The surface this binder covered was a patch made mostly of loops, where hydrophobic side chains lay among charged residues and exposed backbone. It belonged to the beta sliding clamp of Bacillota, the ring that holds DNA polymerase on DNA. Every structure and every verdict on binding here came from computation, not experiment.

The target sequence was: MKLIIDQKELSKGINIVQKGVSSKTTLPILSGILLKAEDNVLTLTGTDLEIGIETSIECNVIEEGSIVVTSRIFGDIIRKLSDLPVNLEVDEKGNIHISCGPSNFNILGQPSEEYPQLEKIEDLNSFQIPKDLLKNMIRQTVFATAQDETRPILTGALLEITDGKATLVALDGYRLALKNISVDFSGDVKVVIPSKTLNEVNKILEDDDSDVKIICADNHIIFKVGNTIITSRLLEGQFLNYKDIIRNEYKSKVRVKTKYIQDSIERASLLAREGKNNLIKLDISDDKLIITSNSEIGNVHEEIPIQLDGNDMEIAFNSKYILDGIKVIDSEEIVMDLVSSVNPCIIKPLEDENYTYLILPVRLA

The starting design, a 77-residue helical minibinder, was: MSPLEKLVDAYVNGETDGREFLQFVKYFMEKRQNFEVEEEELEDEDFVQFITGIFYDFYVSHKDEADELFEEFLEER

Computed backbone of the complex, before any changes:
């Protein structure tokens, strides 16, 4: 294998695929990056067997071949080279010669034959989502996935597509976030995607302006973004029937400016963190919302204007969980639908049925 | 008021030990949601809040179905 490649492009490609490389693996070859040079393209691959990331870079391939190189040392070397052409050459013994201007390195590679092959892309059950729509779906939902592995299915987000509507749903034991968009796809999809996968996809989307092609296979999902392919295993098991939890009924409907309630909860949270369960209390009446919290170190009282349809209401929340949902809403105003002090609160952007946030109350004792 | 509605009101107001209601919510989660619940989990306040919260919203929208499910629960005990 012998090639000449731009230092900045190679460094960018390494940074992308390193997100799939595990530093703690039972298969030592997986601590490396697969390099494959063919047809004036260098393809880089990193994987931990759960997620695989592959990216392709145009370069001058003088001699075709492949090698595995230790991810950390290769990445560190390439990032510290000058912005000059990088020459890579692999000898018959697996030694990798790296030269760039005055710099010369020689490191040992590993044979590529033992490196796992990623699933090939089959163009069945594929659809495209605009980059900005997918970024918002991930930003508005994935934070609500469970952190704890007690119930592994909840550590991912459900992607469901029916009748050209794609819905992404995440929940834990405290809140639920749901976003839907229209997609040009006539098929049905119901899969649970690991939150790690969606977070890595979101990072790559920030670096690339391409639309996202999504391919659902038997037990894997594939995201294609420009020259980068992300392959992930799906979580197995039955996801909760979220449609049974989402209601349209209310006894109190609160309309409020997003910034007013967000800023007031942020201030109240400073005291709630010092108390039990990060508790804030909401007192809803007529034309105002009063937010209070008490702790050993002090108390807070916030008052903001609202429009109320229905009954006066008293309800308490964990300040972090209510704030997490409000922070990702981009509308000027939100609507909060309440039934009682023990029912979940449903929060939506004003006149927007495409985002739903549900949060469980804290008991006031 | 239905028997289930009375049980819900008694639980919310702290008028019972909650054993019967939580056993019914466990039955609901297992039968309707296909979500397994361990007996030990019923002693975790955060988990109890989670499953009862799911039930409370289901009950708002599906009162008749919830009442029927409660009758089935009582017959199977």

The binder's fourth helix supplied much of the interface, helped by the loop after its second helix. A script chose the mutations, applying each set to the best design so far, which we will call the baseline.

We began with F35Y/E41I. The binder's Phe35, in that loop, rested against the target's Arg151 and Leu240, and its Glu41 formed a salt bridge with the same arginine. This was probably a far worse binder, with no reliable predicted placement. Both mutations disturbed the surroundings of Arg151, a plausible cause, but their effects could not be separated here.

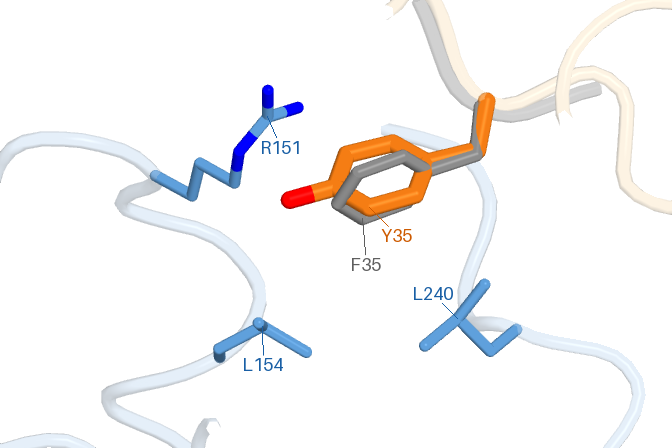
F35Y overlaid on the baseline pose near target Arg151, Leu154 and Leu240, with the old side chain gray, the new one orange and target residues blue. In every panel, a dashed line is a polar contact in that particular model; the text follows the consensus of the predictions, so the two can differ.

In Q33S/F35N/I54Y/F58H, Phe35 changed again. The binder's Gln33 had touched target Leu240 and hydrogen-bonded to Asp244 and the Asn241 backbone, while Ile54 lay against Ile245 and Phe58 against Asp244. One would expect this variant to bind far more weakly than the baseline. The model could not position it with confidence. Making several nonpolar contacts more polar may have been the trouble.

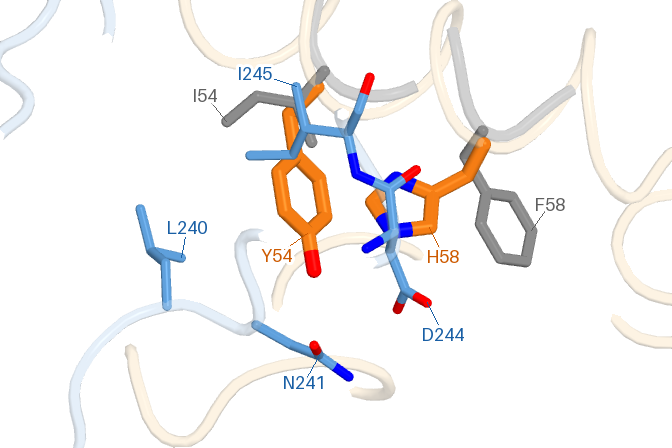
I54Y and F58H overlaid on the baseline pose near target Leu240, Asn241, Asp244 and Ile245.

E36Y changed a binder loop residue whose backbone hydrogen-bonded to target Arg151. Predicted affinity was severely compromised, and no trustworthy pose emerged. The contacts did not explain this, since tyrosine has the same backbone groups. Perhaps glutamate's charge or its influence on the loop mattered.

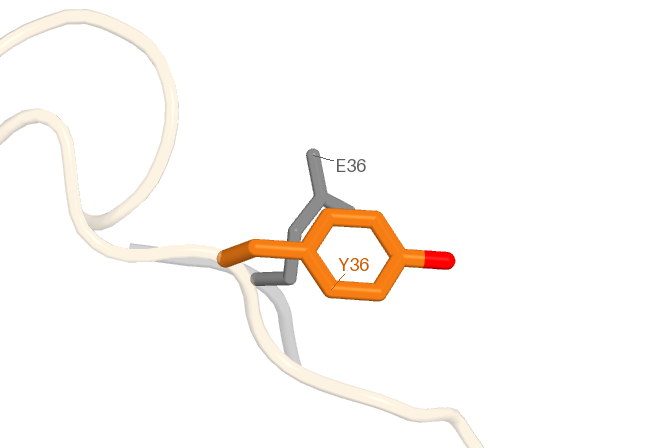
The E36Y mutation on the binder.

Q49Y/D57S/F58Y/S61D all fell on the fourth helix. The binder's Gln49 hydrogen-bonded to the backbone of target Pro361. Asp57 made a salt bridge with Arg247, hydrogen-bonded to Asn343 and touched Pro344. Phe58 lay on Asp244, and Ser61 hydrogen-bonded to Glu249. The mutations were predicted to stabilize the complex, and this became the baseline.

Tyr49 kept the backbone bond and spread over target Pro361, Val362 and Arg363. Ser57 bonded to the Ile245 backbone and nestled against Ile245 and Pro344, while Tyr58 stayed on Asp244. Asp61 lay along Arg247 and bonded to the backbone of Asn248 and Glu249, despite the latter's like charge. These gains seemed to outweigh the lost salt bridge and the binder's lost contacts from Asp46 to Tyr174 and Gln33 to Asp244, though no single mutation could take the credit.

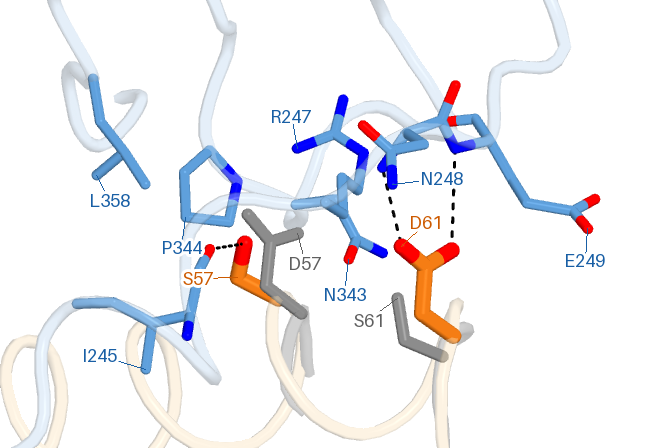
D57S and S61D among target Ile245, Arg247, Asn248, Glu249, Asn343 and Pro344.

Next came Q33H/N34S/F50H/Y56V. The binder's Gln33 and Asn34 hydrogen-bonded to target Asn241 and Gln238 respectively. Phe50 sat against Leu171, Gly173 and Leu360, and Tyr56 against Val342. The prediction was a large regression from the baseline, without a dependable pose. A polar histidine between leucines was one suspect among several.

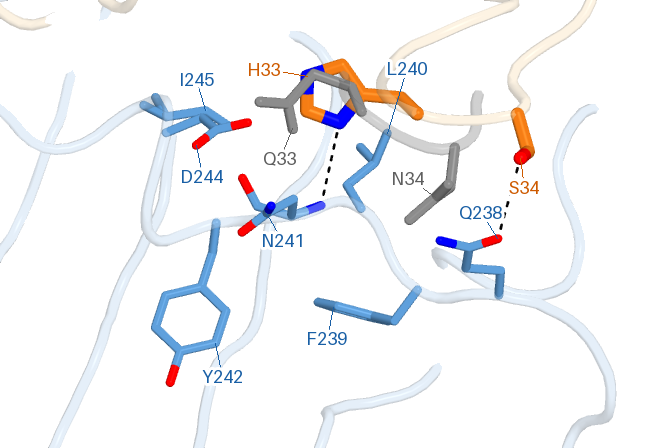
Q33H and N34S near target Gln238, Leu240, Asn241 and Asp244.

E45D/F50Y/S57E/V60S revisited Phe50 and Ser57. It also changed the binder's Glu45, which only grazed target Arg363, and Val60, which lay against Arg247, Glu249 and Val339. The bottom line was much poorer predicted binding. Again the placement was uncertain. A hydroxyl at position 50 or a long, charged side chain at 57 might have fitted badly, but neither was tested alone.

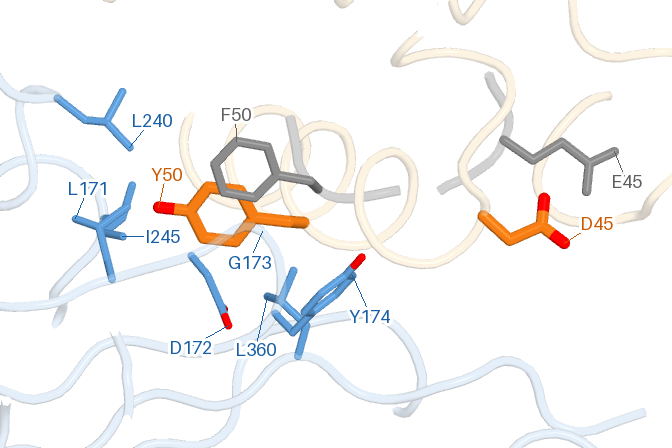
F50Y and E45D, with target Leu171, Asp172, Gly173, Tyr174 and Leu360.

Y49F removed only the hydroxyl from the binder's Tyr49, which bonded to the backbone of target Pro361 and covered Pro361 through Arg363. This was probably a worse binder. Phe49 lay against Leu360, Pro361 and Arg363 but made no hydrogen bond, and the binder's Asp61 lost its bond to the Glu249 backbone. The result suggested that a polar group was useful at position 49.

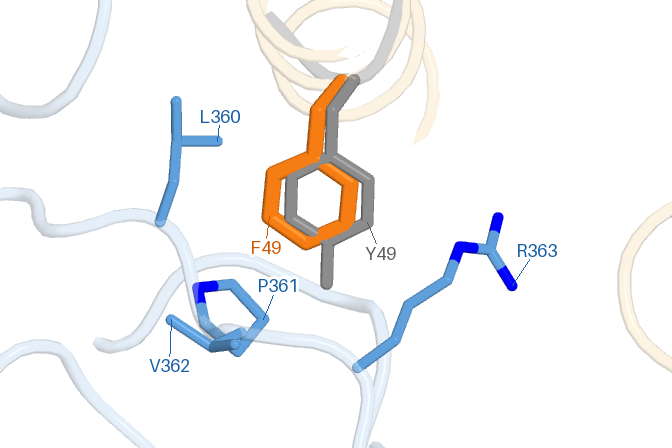
Y49F beside target Leu360, Pro361, Val362 and Arg363.

M29I changed a methionine on the binder's second helix that just brushed target Leu240. One would expect this variant to bind much more weakly. Ile29 made no lasting contact, and the binder's His62 lost the contact with Asp244 that it had gained in the baseline. Such small changes hardly explained the drop. Possibly the beta-branched side chain unsettled the helix.

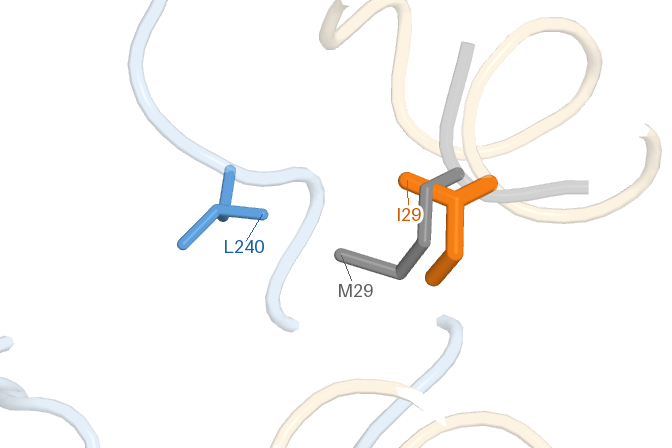
M29I near target Leu240.

I54L exchanged one isomer for another where the binder's Ile54 met target Ile245. Predicted affinity improved, and we carried the mutation forward. Leu54 still touched Ile245, and the binder's Tyr49 actually lost its bond to Pro361, so the contacts offered no clear reason. Leucine's shape, or its greater preference for helices, may have helped.

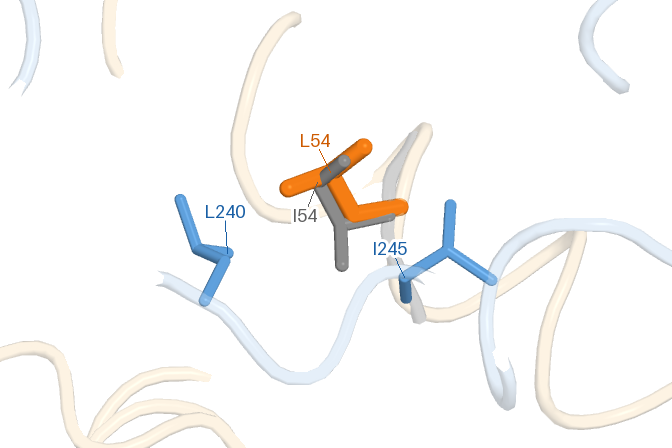
I54L beside target Leu240 and Ile245.

F35Y then returned alone, at the binder phenylalanine lying against target Arg151 and Leu240. It was predicted to destabilize the complex greatly. Tyr35 kept both contacts and added a hydrogen bond to Arg151. The binder's Tyr49 even regained its bond to Pro361, although Tyr56 lost contact with Asn343. Extra hydrogen bonds were no guarantee, then. The site may have been too tight or too nonpolar for a hydroxyl, which also fitted the earlier results with tyrosine and asparagine there.

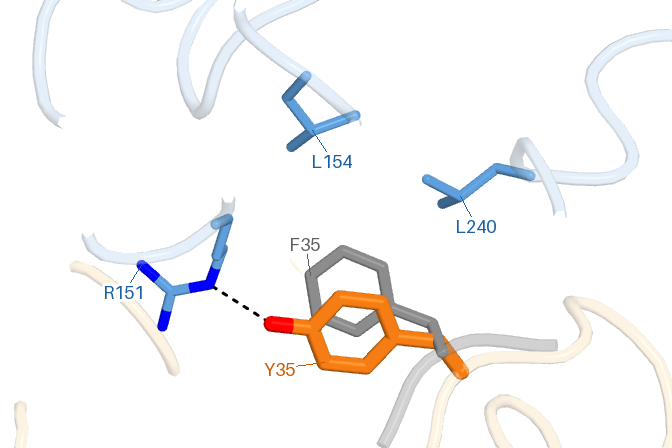
F35Y with target Arg151, Leu154 and Leu240.

In Q33N/E41D/Y49F/Y56H, the binder's Gln33 had bonded to the target's Asn241 backbone and touched Ile245. Glu41 paired with Arg151, Tyr49 rested on Arg363, and Tyr56 on Val342 and Asn343. The model put this variant far behind the baseline. Asp41 kept the salt bridge, His56 kept its neighbors, and Phe49 covered Pro361 through Arg363. The shorter Asn33, however, touched only Leu240. Losing the Asn241 bond may have contributed, as may Y49F, which had already fared poorly alone.

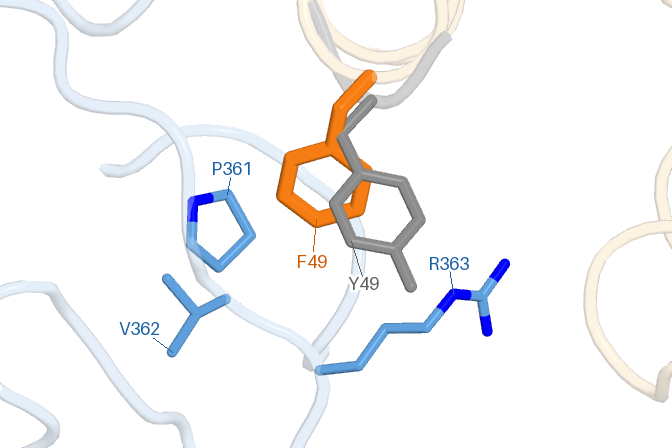
Y49F against target Pro361, Val362 and Arg363.

N34S/L54F altered the binder's Asn34, which lay against target Gln238, and Leu54, which lay against Ile245. Predicted binding was much poorer. Ser34 scarcely reached Gln238, while Phe54 touched both Leu240 and Ile245. Elsewhere on the binder, Gln33 bonded to Asp244 again, but Phe50 lost Leu360 and His62 lost Asp244. The bulkier ring may have displaced the helix, though the serine could also have been responsible.

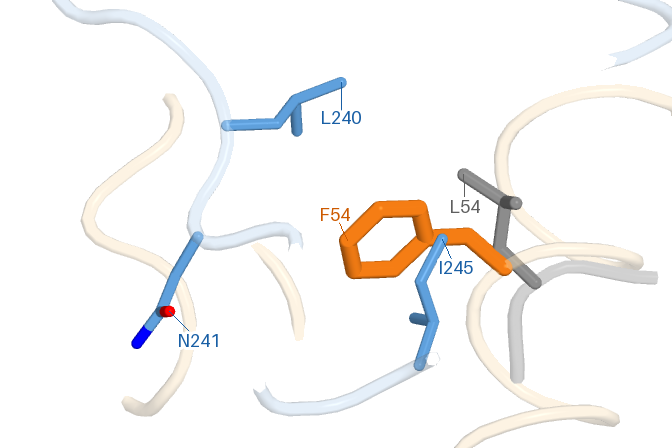
L54F near target Leu240, Asn241 and Ile245.

N34L/V60R/D61Q/H62N changed Asn34 again, along with the end of the fourth helix. There the binder's Val60 touched target Arg247, Glu249 and Val339, Asp61 bonded to the backbone of Asn248 and Glu249, and His62 rested on Asp244. This was probably a far worse binder, and its pose was unreliable. Adding a positive charge and removing a negative one beside Arg247 could have been costly.

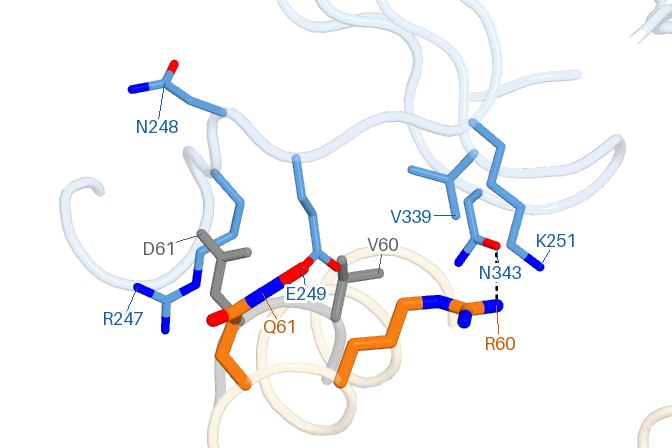
V60R and D61Q near target Arg247, Asn248, Glu249 and Val339.

F28H/Y49N replaced the binder's Phe28, which only skimmed target Ile245, and Tyr49, which rested on Arg363. One would expect this variant to bind more tightly, and it became the baseline. His28 had no persistent target contact, but Asn49 restored the hydrogen bond to the Pro361 backbone. The binder's Leu54 now also reached Leu240, Gln33 bonded to Asn241 through its own backbone, and Asp61 lost its bond to Glu249. A compact polar residue may have suited position 49, although the two mutations were never separated.

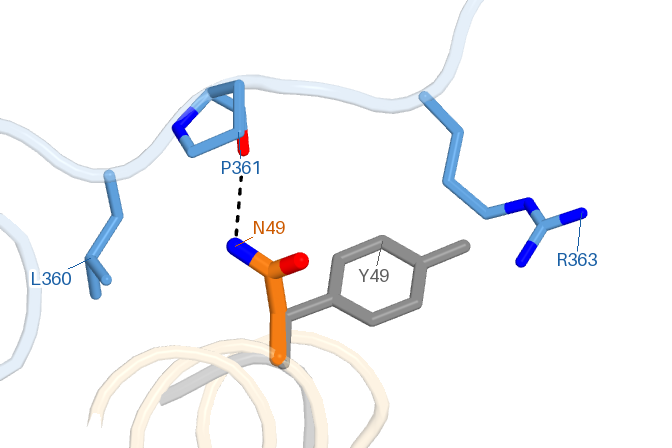
Y49N beside target Leu360, Pro361 and Arg363.

That variant was the best overall, with a confidently modelled interface and far better predicted binding than the start. It carried F28H/Q49N/I54L/D57S/F58Y/S61D.

Its sequence was: MSPLEKLVDAYVNGETDGREFLQFVKYHMEKRQNFEVEEEELEDEDFVNFITGLFYSYYVDHKDEADELFEEFLEER

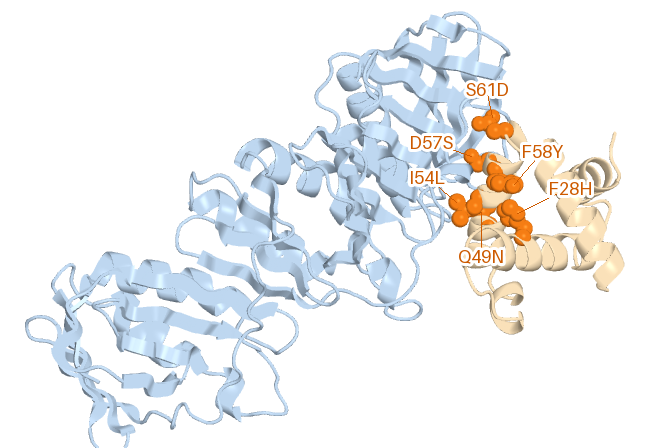
The final complex, with the target pale blue, the binder pale orange and side chains differing from the start as orange spheres.

So what did this target want? The predictions favored a nonpolar center: the binder's Phe35 against target Arg151 and Leu240, Leu54 against Leu240 and Ile245, and Phe50 against Leu171 and Leu360. Single mutations supported the first two, while the evidence for Phe50 came only from combinations. Tyr56 and Val60 extended the packing toward target Val342 and Val339.

Around that center, the predictions favored polar groups that met the target's backbone, with Asn49 at Pro361, a small Ser57 at Ile245 and Asp61 at Asn248. The best design also kept Gln33 and Asn34 beside target Asn241 and Gln238, and an acidic Glu41 paired with Arg151.

They argued against tyrosine at binder positions 35 and 36, isoleucine at 29 and phenylalanine at 49. Less certainly, they disfavored polar rings at 50, aromatic bulk at 54 and positive charge beside the target's Arg247.